# Shaping a minibinder against a cyanobacterial adenylyltransferase

A loop phenylalanine, with a proline just before it, is the landmark of this site on a probable nicotinate-nucleotide adenylyltransferase from Cyanophyceae. Each round mutated the best 80-residue binder so far, called the template. The complexes were modeled, so every structure and binding outcome here is a prediction, not a measurement.

Target sequence: MNIALFGTSGDPPTIGHQRILEWLSDRYDLVVVWVSNNPFKSHQTSLEDRIAMMRLLIAEIIAESDHPNLELHPEISNPYSLITVKQAQKIWQGAEFTLVIGGDLIEQIANWYQAEELLQQVKILVVDRRGYQISESHLTNLQIKGAKVAIADLVVPEISSTNYRKNGDQSGIIPSIAQYIYTNNLYQWEETNPNTP

Starting binder: GLEAALARGVAWIEREVPDAGSRARLRDKLAQFRQQAKSDDPDEHLRIMVSLQRQLNPADQELLAKVAQVMGIYTLGDGL

The predicted pose of the binder on its target:
């Protein structure tokens, strides 16, 4: 059984995430999703809200496909990817795992805690949202360390959670998530107001 | 090891942080991290770095988060 491991902050989840999840769903027996909780972010939307929004995204994708193979597993989240992989191995014994990463992590992953152990336990799939040229030297360095690396043939819209949070661009947010955001007063866009403390 | 991680963090600060005040404050936090990290326990390293980050202004907190990622203290990307 081939499992894709996909972790994201989902703050909020976007149609960019939807495109990635749909692409993975077509190519893997199971796609395991978790919501990462970055301990260095002090203004991150609550984990509970981000999990709720990711559940809405996954529900929308499943409603549009015949074979829902997307599962949300917040319990495997950990600041260390190797620990997340070990937790997934306990749940899905004997599976072959592919860790999905952004192109920005290719040069960093070799320096991660216990990187060589991680790279022996998973294949790496690189998804790049802008079609950046991936450094061949960094890719080769990972392969020398034993990594099995592939690059996803996927064009992801240039829509990001960061851009939504900064600019309020609603175009990348599905209606059910937009309603959740509104109902829970998330990501309020404030104009400068001299009378606000 | 720890020294290699610290060297990567310092190099990133010098290369990517344009403000001299921010560079000095961030380097000071790395010096404090080096002083407080008594073991090779990654959970201890994470706790110490988060504690040091909280002492900084919000802009420098974001920069120290990037430093921690470069150092390998936090190994989960938010780019997807």
């Amino acid at each position: 059984m081939n499992i894709a491991l996909f972790g994201t902050s989902g703050d909020p989840p976007t149609i960019g995430h939807q495109r990635i999840l749909e692409w993975l769903s077509d190519r893997y027996d199971l796609v395991v999703v978790w919501v990462s909780n970055n301990p260095f972010k002090s203004h991150q939307t609550s984990l509970e809200d981000r999990i709720a929004m990711m559940r809405l995204l996954i529900a929308e994708i499943i409603a549009e496909s015949d074979h829902p193979n997307l599962e949300l597993h917040p319990e495997i989240s950990n600041p260390y990817s190797l620990i997340t992989v070990k937790q997934a191995q306990k749940i899905w014994q004997g599976a072959e795992f592919t860790l999905v990463i952004g192109g920005d992590l290719i040069e960093q992953i070799a320096n991660w805690y216990q990187a060589e152990e991680l790279l022996q336990q998973v294949k790496i799939l690189v998804v790049d949202r802008r079609g950046y040229q991936i450094s061949e030297s960094h890719l080769t360095n990972l392969q020398i360390k034993g990594a099995k690396v592939a690059i996803a043939d996927l064009v992801v819209p240039e829509i990001s959670s960061t851009n939504y949070r900064k600019n309020g661009d609603q175009s990348g947010i599905i209606p059910s998530i937009a309603q959740y955001i509104y109902t829970n007063n998330l990501y309020q866009w404030e104009e400068t107001n001299p009378n606000t403390p | 090891g720890l020294e290699a991680a610290l060297a990567r963090g310092v190099a990133w600060i010098e290369r990517e942080v344009p403000d001299a005040g921010s560079r000095a404050r961030l380097r000071d936090k790395l010096a404090q991290f080096r002083q407080q990290a008594k073991s090779d326990d990654p959970d201890e390293h994470l706790r110490i770095m988060v504690s040091l980050q909280r002492q900084l202004n919000p802009a420098d907190q974001e920069l120290l988060a990037k430093v921690a990622q470069v150092m390998g203290i936090y190994t989960l990307g938010d780019g997807l």

## Round 1: M49Q and V50T

M49Q with V50T was expected to give a much weaker binder. In binder helix 3, Met49 had rested against target Phe40, and Val50 against Pro39 and Phe40. The variant could not be placed reliably, perhaps because polar groups suited these nonpolar rings poorly.

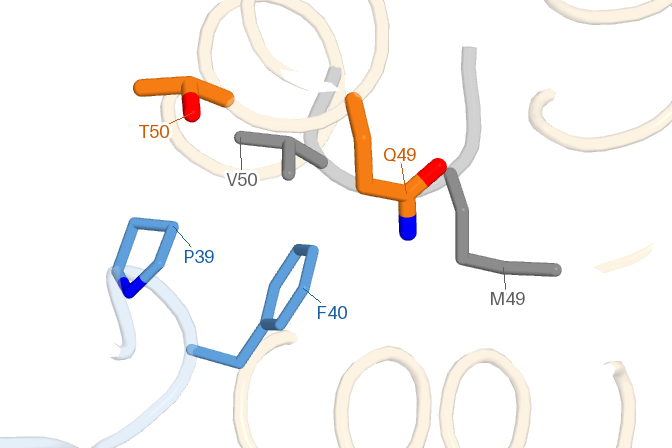
M49Q and V50T beside target Pro39 and Phe40, with old side chains gray, new ones orange and target residues blue. The close-ups each come from a single predicted structure, whose polar contacts are dashed; the text goes by what most predictions agree on, which may be fewer bonds.

## Round 2: R54D and G79D

R54D plus G79D was predicted to be deleterious. Arg54, in helix 3, had hydrogen-bonded to the backbone of target Pro39, and the backbone of Gly79, in the binder's tail loop, to target Arg129. No trustworthy complex emerged. Aspartate cannot normally donate a hydrogen bond as arginine does, which may have mattered.

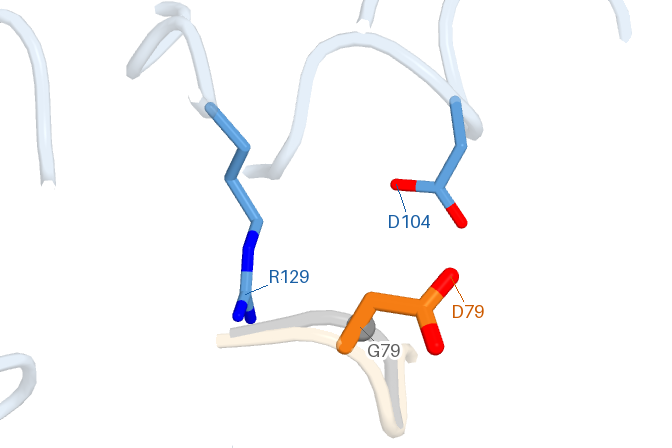
G79D with target Asp104 and Arg129.

## Round 3: R54E and T75I

Pairing R54E with T75I was predicted to be harmful, and the binding mode became uncertain. Thr75, in the tail, had hydrogen-bonded to target Pro79 and Ser81 while touching Trp112. Isoleucine lacks its hydroxyl, and position 54 again lost its donor, so either mutation could have been responsible.

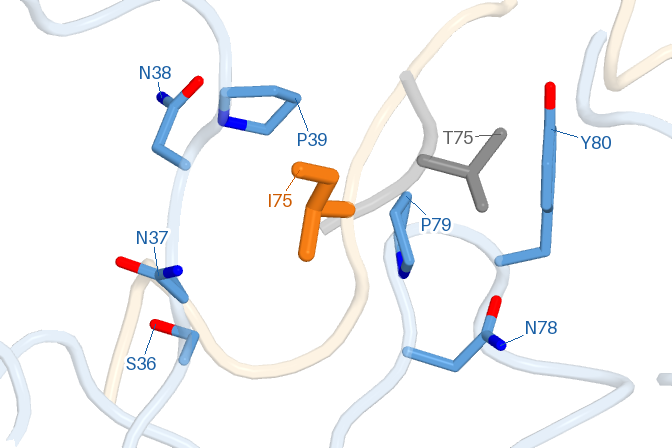
T75I laid onto the template's pose, near target Ser36 to Pro39 and Asn78 to Tyr80.

## Round 4: R8M, L46K and D78Q

The R8M, L46K and D78Q variant was expected to bind far more weakly. Arg8 in helix 1 had touched target Asn111, and Leu46 in helix 3 had covered target Pro39, Phe40 and Pro79. Asp78 in the tail had hydrogen-bonded to target Ser9 and Asn38 and formed a salt bridge with Lys41. With no dependable model, both a charge in the nonpolar patch and the forfeited salt bridge were suspects.

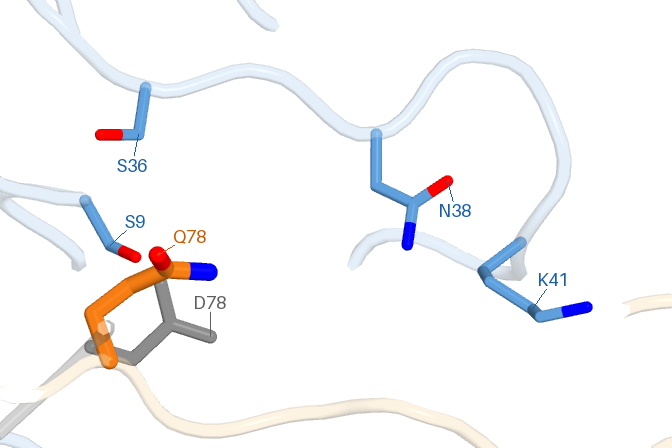
D78Q with target Ser9, Ser36, Asn38 and Lys41.

## Round 5: Q53H, I73L and L80K

Together, Q53H, I73L and L80K were predicted to be deleterious. Gln53 in helix 3 had lain against target Phe40 and bonded to its backbone, while the backbone of Ile73 in the tail bonded to target Tyr80. The binder's terminal Leu80 had occupied a pocket of target Phe6, Val100, Ile101, Gly102 and Val127. Lysine seemed ill suited there, but the unresolved placement left the cause open.

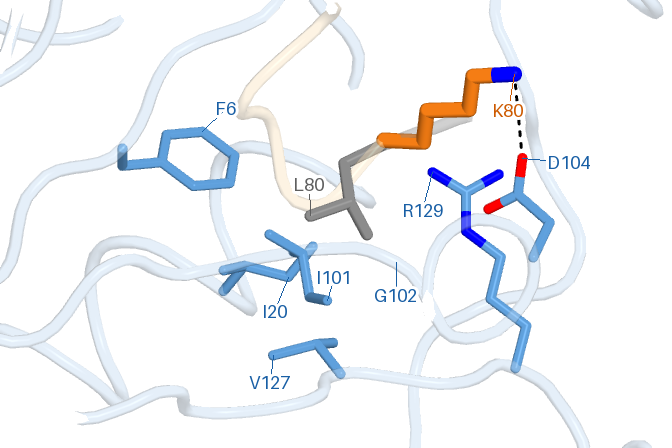
L80K among target Phe6, Ile20, Ile101, Gly102, Asp104, Val127 and Arg129.

## Round 6: L80Q

L80Q alone was predicted to be very harmful, leaving no credible pose. Leu80 had combined its pocket contacts with backbone hydrogen bonds to target Thr8 and His17. Glutamine offers the same backbone, so the likely problem was a polar amide in a greasy pocket.

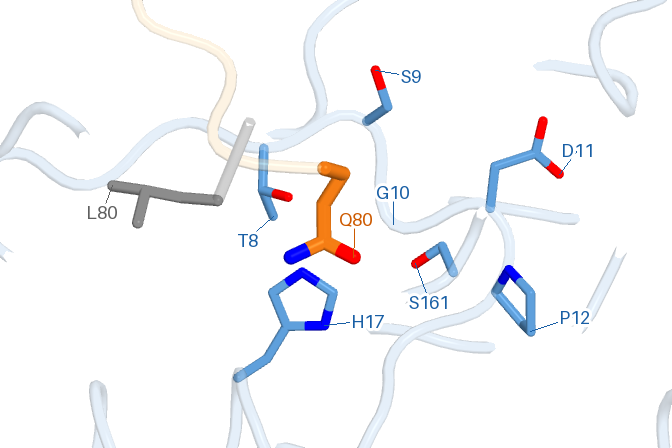
L80Q superimposed on the template's pose, near target Thr8 to Pro12, His17 and Ser161.

## Round 7: M49L and E62R

M49L with E62R was expected to make a stronger binder, and this became the template. Leu49 met target Phe40 as methionine had, while position 62 in helix 4 made no lasting target contact before or after. Binder Ile73 now also reached Phe40, and binder Tyr74 gained a hydrogen bond to target Asn38. The less flexible leucine may have organized this cluster, though neither mutation was tested alone.

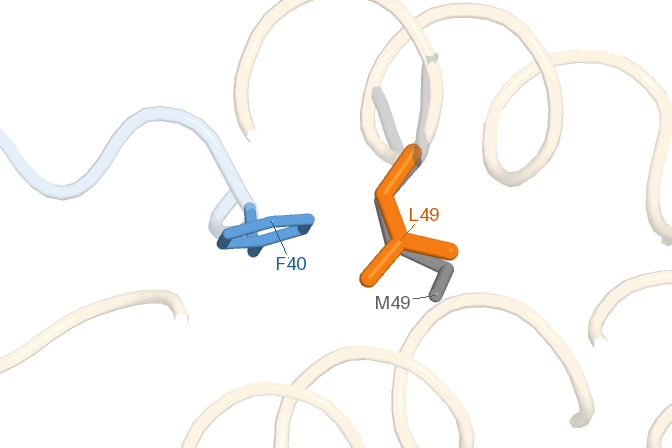
M49L beside target Phe40.

## Round 8: L49Q, V50A and L76K

Combining L49Q, V50A and L76K was predicted to be strongly deleterious, with no convincing complex. Leu49 and Val50 had covered target Phe40, and Leu76 in the tail had touched target Ser36, Asn38 and Pro79. Each mutation removed nonpolar surface or added charge, plausibly loosening the hold on that loop.

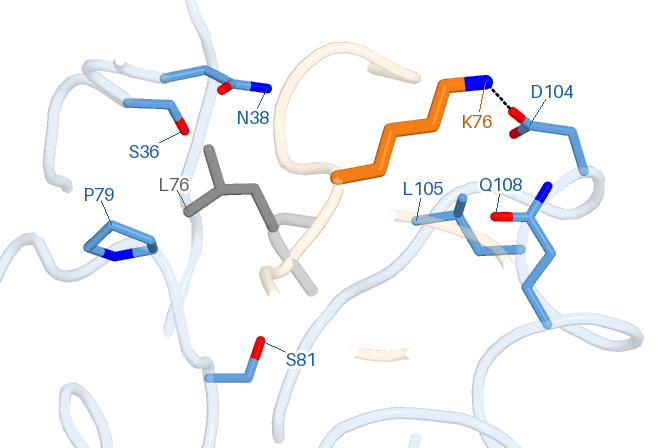
L76K with target Ser36, Asn38, Pro79, Ser81, Asp104, Leu105 and Gln108.

## Round 9: A68E and L76V

A much weaker binder was expected from A68E and L76V. Ala68 in helix 4 had sat against target Phe40, an awkward neighbor for a carboxylate, and valine may have been too short to replace Leu76. The modeled arrangement was too uncertain to separate these possibilities.

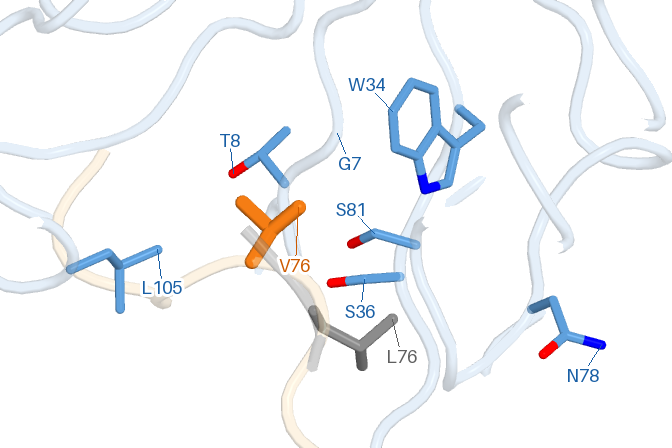
L76V with target Gly7, Thr8, Trp34, Ser36, Asn78, Ser81 and Leu105.

## Round 10: D43N and Y74I

D43N plus Y74I was predicted to be beneficial, and both were carried forward. Position 43 in helix 3 only grazed target Tyr80 either way. Tyr74 had touched target Asn38 and Phe40, hydrogen-bonding to the former, whereas Ile74 nestled against target Pro39, Phe40 and Pro79. A better nonpolar fit may have outweighed the lost bond, although D43N could also have contributed.

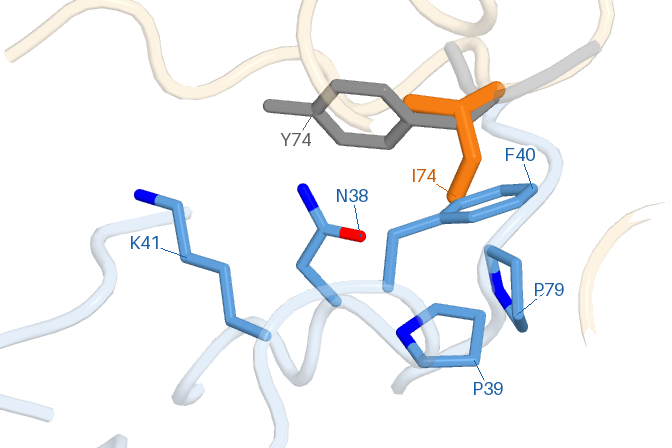
Y74I with target Asn38 to Lys41 and Pro79.

## Round 11: L49K

On its own, L49K was predicted to be severely harmful. Leu49 had leaned on target Phe40, and the lysine variant found no well-defined placement. Together with the earlier glutamine variants, this suggested that position 49 needed a hydrophobic side chain.

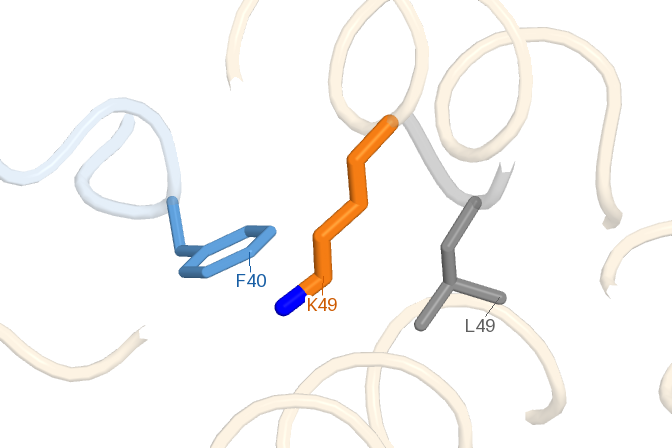
L49K beside target Phe40.

## Round 12: G77F

G77F was expected to yield a weaker binder. Gly77 in the tail had only brushed the target. Phe77 contacted target Gly7, Trp34, Ser81, Leu99, Ile101, Leu105 and Trp112, and its backbone bonded to Ser36. These added contacts did not explain the result; perhaps the tail needed glycine's backbone freedom.

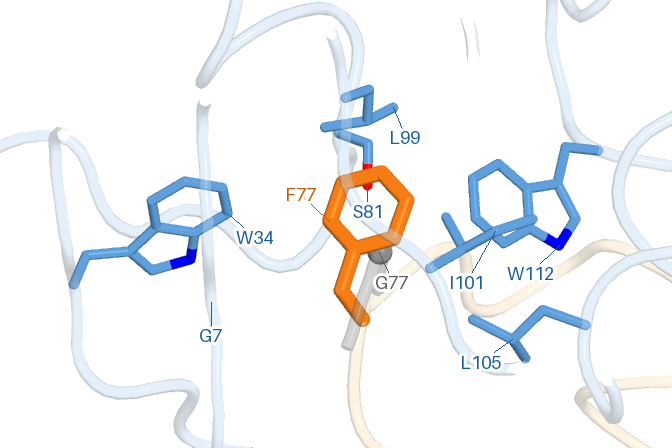
G77F among target Gly7, Trp34, Ser81, Leu99, Ile101, Leu105 and Trp112.

## Round 13: T75D

T75D was predicted to be helpful and joined the template. Like threonine, Asp75 paired its backbone with target Pro79 and touched Tyr80 and Trp112. It gave up the backbone pairing with target Ser81, but its side chain bonded to both that serine's backbone and its hydroxyl. A carboxylate probably suited these donors well, enough to offset binder Gln69 losing contact with target Gln108.

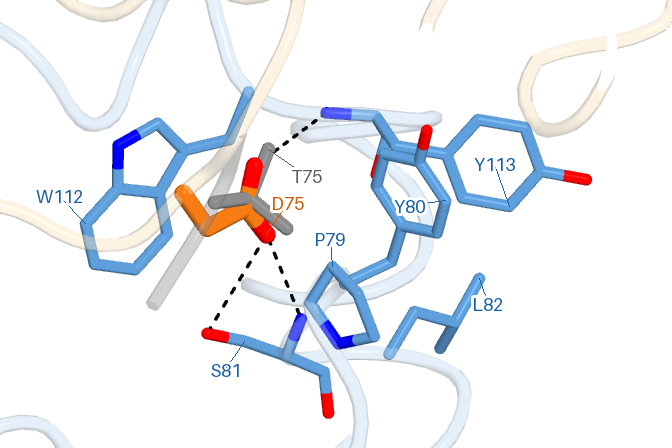
T75D with target Pro79, Tyr80, Ser81, Leu82, Trp112 and Tyr113.

## Round 14: A68L, I74V and L76E

The set A68L, I74V and L76E was predicted to be deleterious. Leu68 still touched target Phe40, but Val74 no longer reached target Pro39 or Pro79. Glu76 exchanged leucine's contacts with target Ser36, Asn38 and Pro79 for a salt bridge to Lys41. Elsewhere, binder Leu46 shifted from target Pro39 toward Tyr80, and binder Gln69 bonded to target Gln108. The new polar links apparently did not repay the lost packing around the prolines.

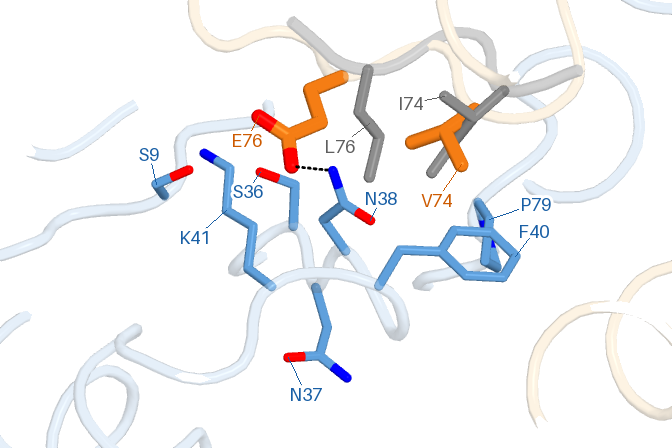
L76E and I74V with target Ser9, Ser36 to Asn38, Phe40, Lys41 and Pro79.

## Round 15: L80G

With L80G, the design was expected to be a weaker binder. Leu80 had filled the space among target Phe6, Ile20, Ile101, Gly102 and Val127. Glycine merely skimmed the site and lost the backbone bonds to target Thr8 and His17, suggesting that the side chain had anchored the tail.

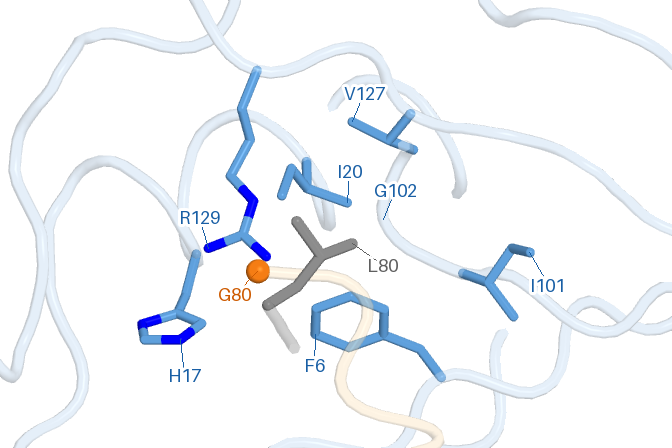
L80G with target Phe6, His17, Ile20, Ile101, Gly102, Val127 and Arg129.

## Round 16: L64M, G79D and L80F

L64M, G79D and L80F together were predicted to be beneficial and were kept. Position 64 in helix 4 remained without a steady target partner. Gly79's backbone had by now been bonding to target Asp104, whereas Asp79 lay against target Thr8 and Ser9, bonding to the serine's backbone and hydroxyl. Phe80 retained leucine's pocket neighbors and the bond to target His17, but not that to Thr8.

Fuller pocket filling and the serine bonds were both plausible contributors. G79D had also appeared in round 2, so R54D or the different template may have explained that earlier loss.

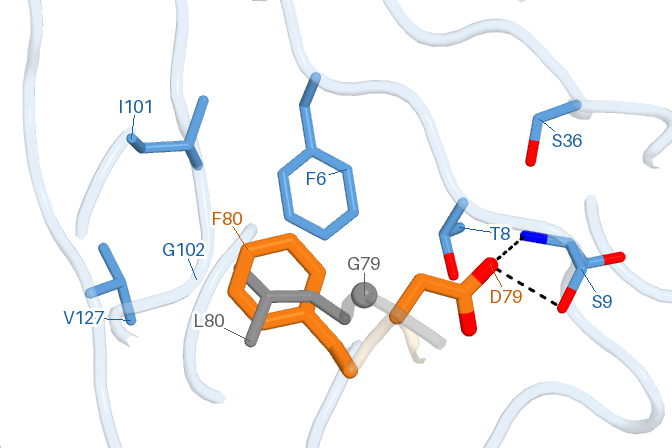
L80F and G79D with target Phe6, Thr8, Ser9, Ser36, Ile101, Gly102 and Val127.

## The resulting design

The round 16 variant was the best overall, carrying D43N, M49L, E62R, L64M, Y74I, T75D, G79D and L80F. It was expected to be a far stronger binder than the start, with a confidently modeled interface.

Final binder: GLEAALARGVAWIEREVPDAGSRARLRDKLAQFRQQAKSDDPNEHLRILVSLQRQLNPADQRLMAKVAQVMGIIDLGDDF

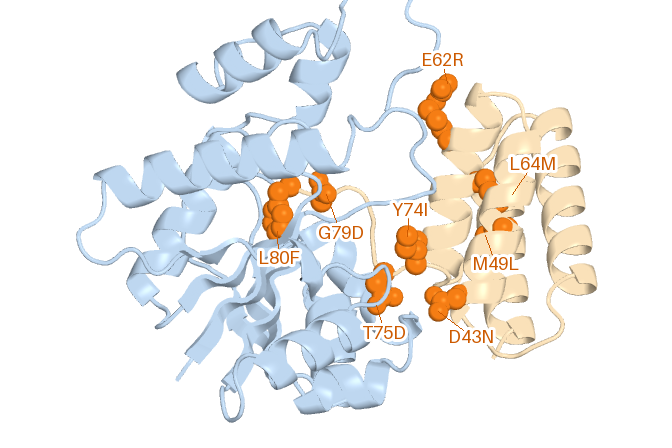
The final complex, with the target pale blue, the binder pale orange and side chains that differ from the start as orange spheres.

## What this target wants

The predictions favored a nonpolar cradle around target Pro39 and Phe40, built from binder Leu46, Leu49, Val50, Ala68, Ile73 and Ile74, with Leu76 alongside. They also favored a large hydrophobic side chain, leucine or phenylalanine, at binder position 80, in the pocket by target Phe6, Ile101 and Val127.

Polar groups were favored where they had hydrogen-bonding partners: binder Asp75 at target Ser81 and, less certainly, Asp79 at target Ser9. Binder Gln53 and Arg54, which held the target loop's backbone, also looked worth keeping.

The clearest things to avoid were lysine at binder position 49, glutamine or glycine at 80, and phenylalanine in place of Gly77. Evidence from combined mutations also argued against acids at 54, polar or charged groups in the cradle, and shorter side chains at 74 and 76.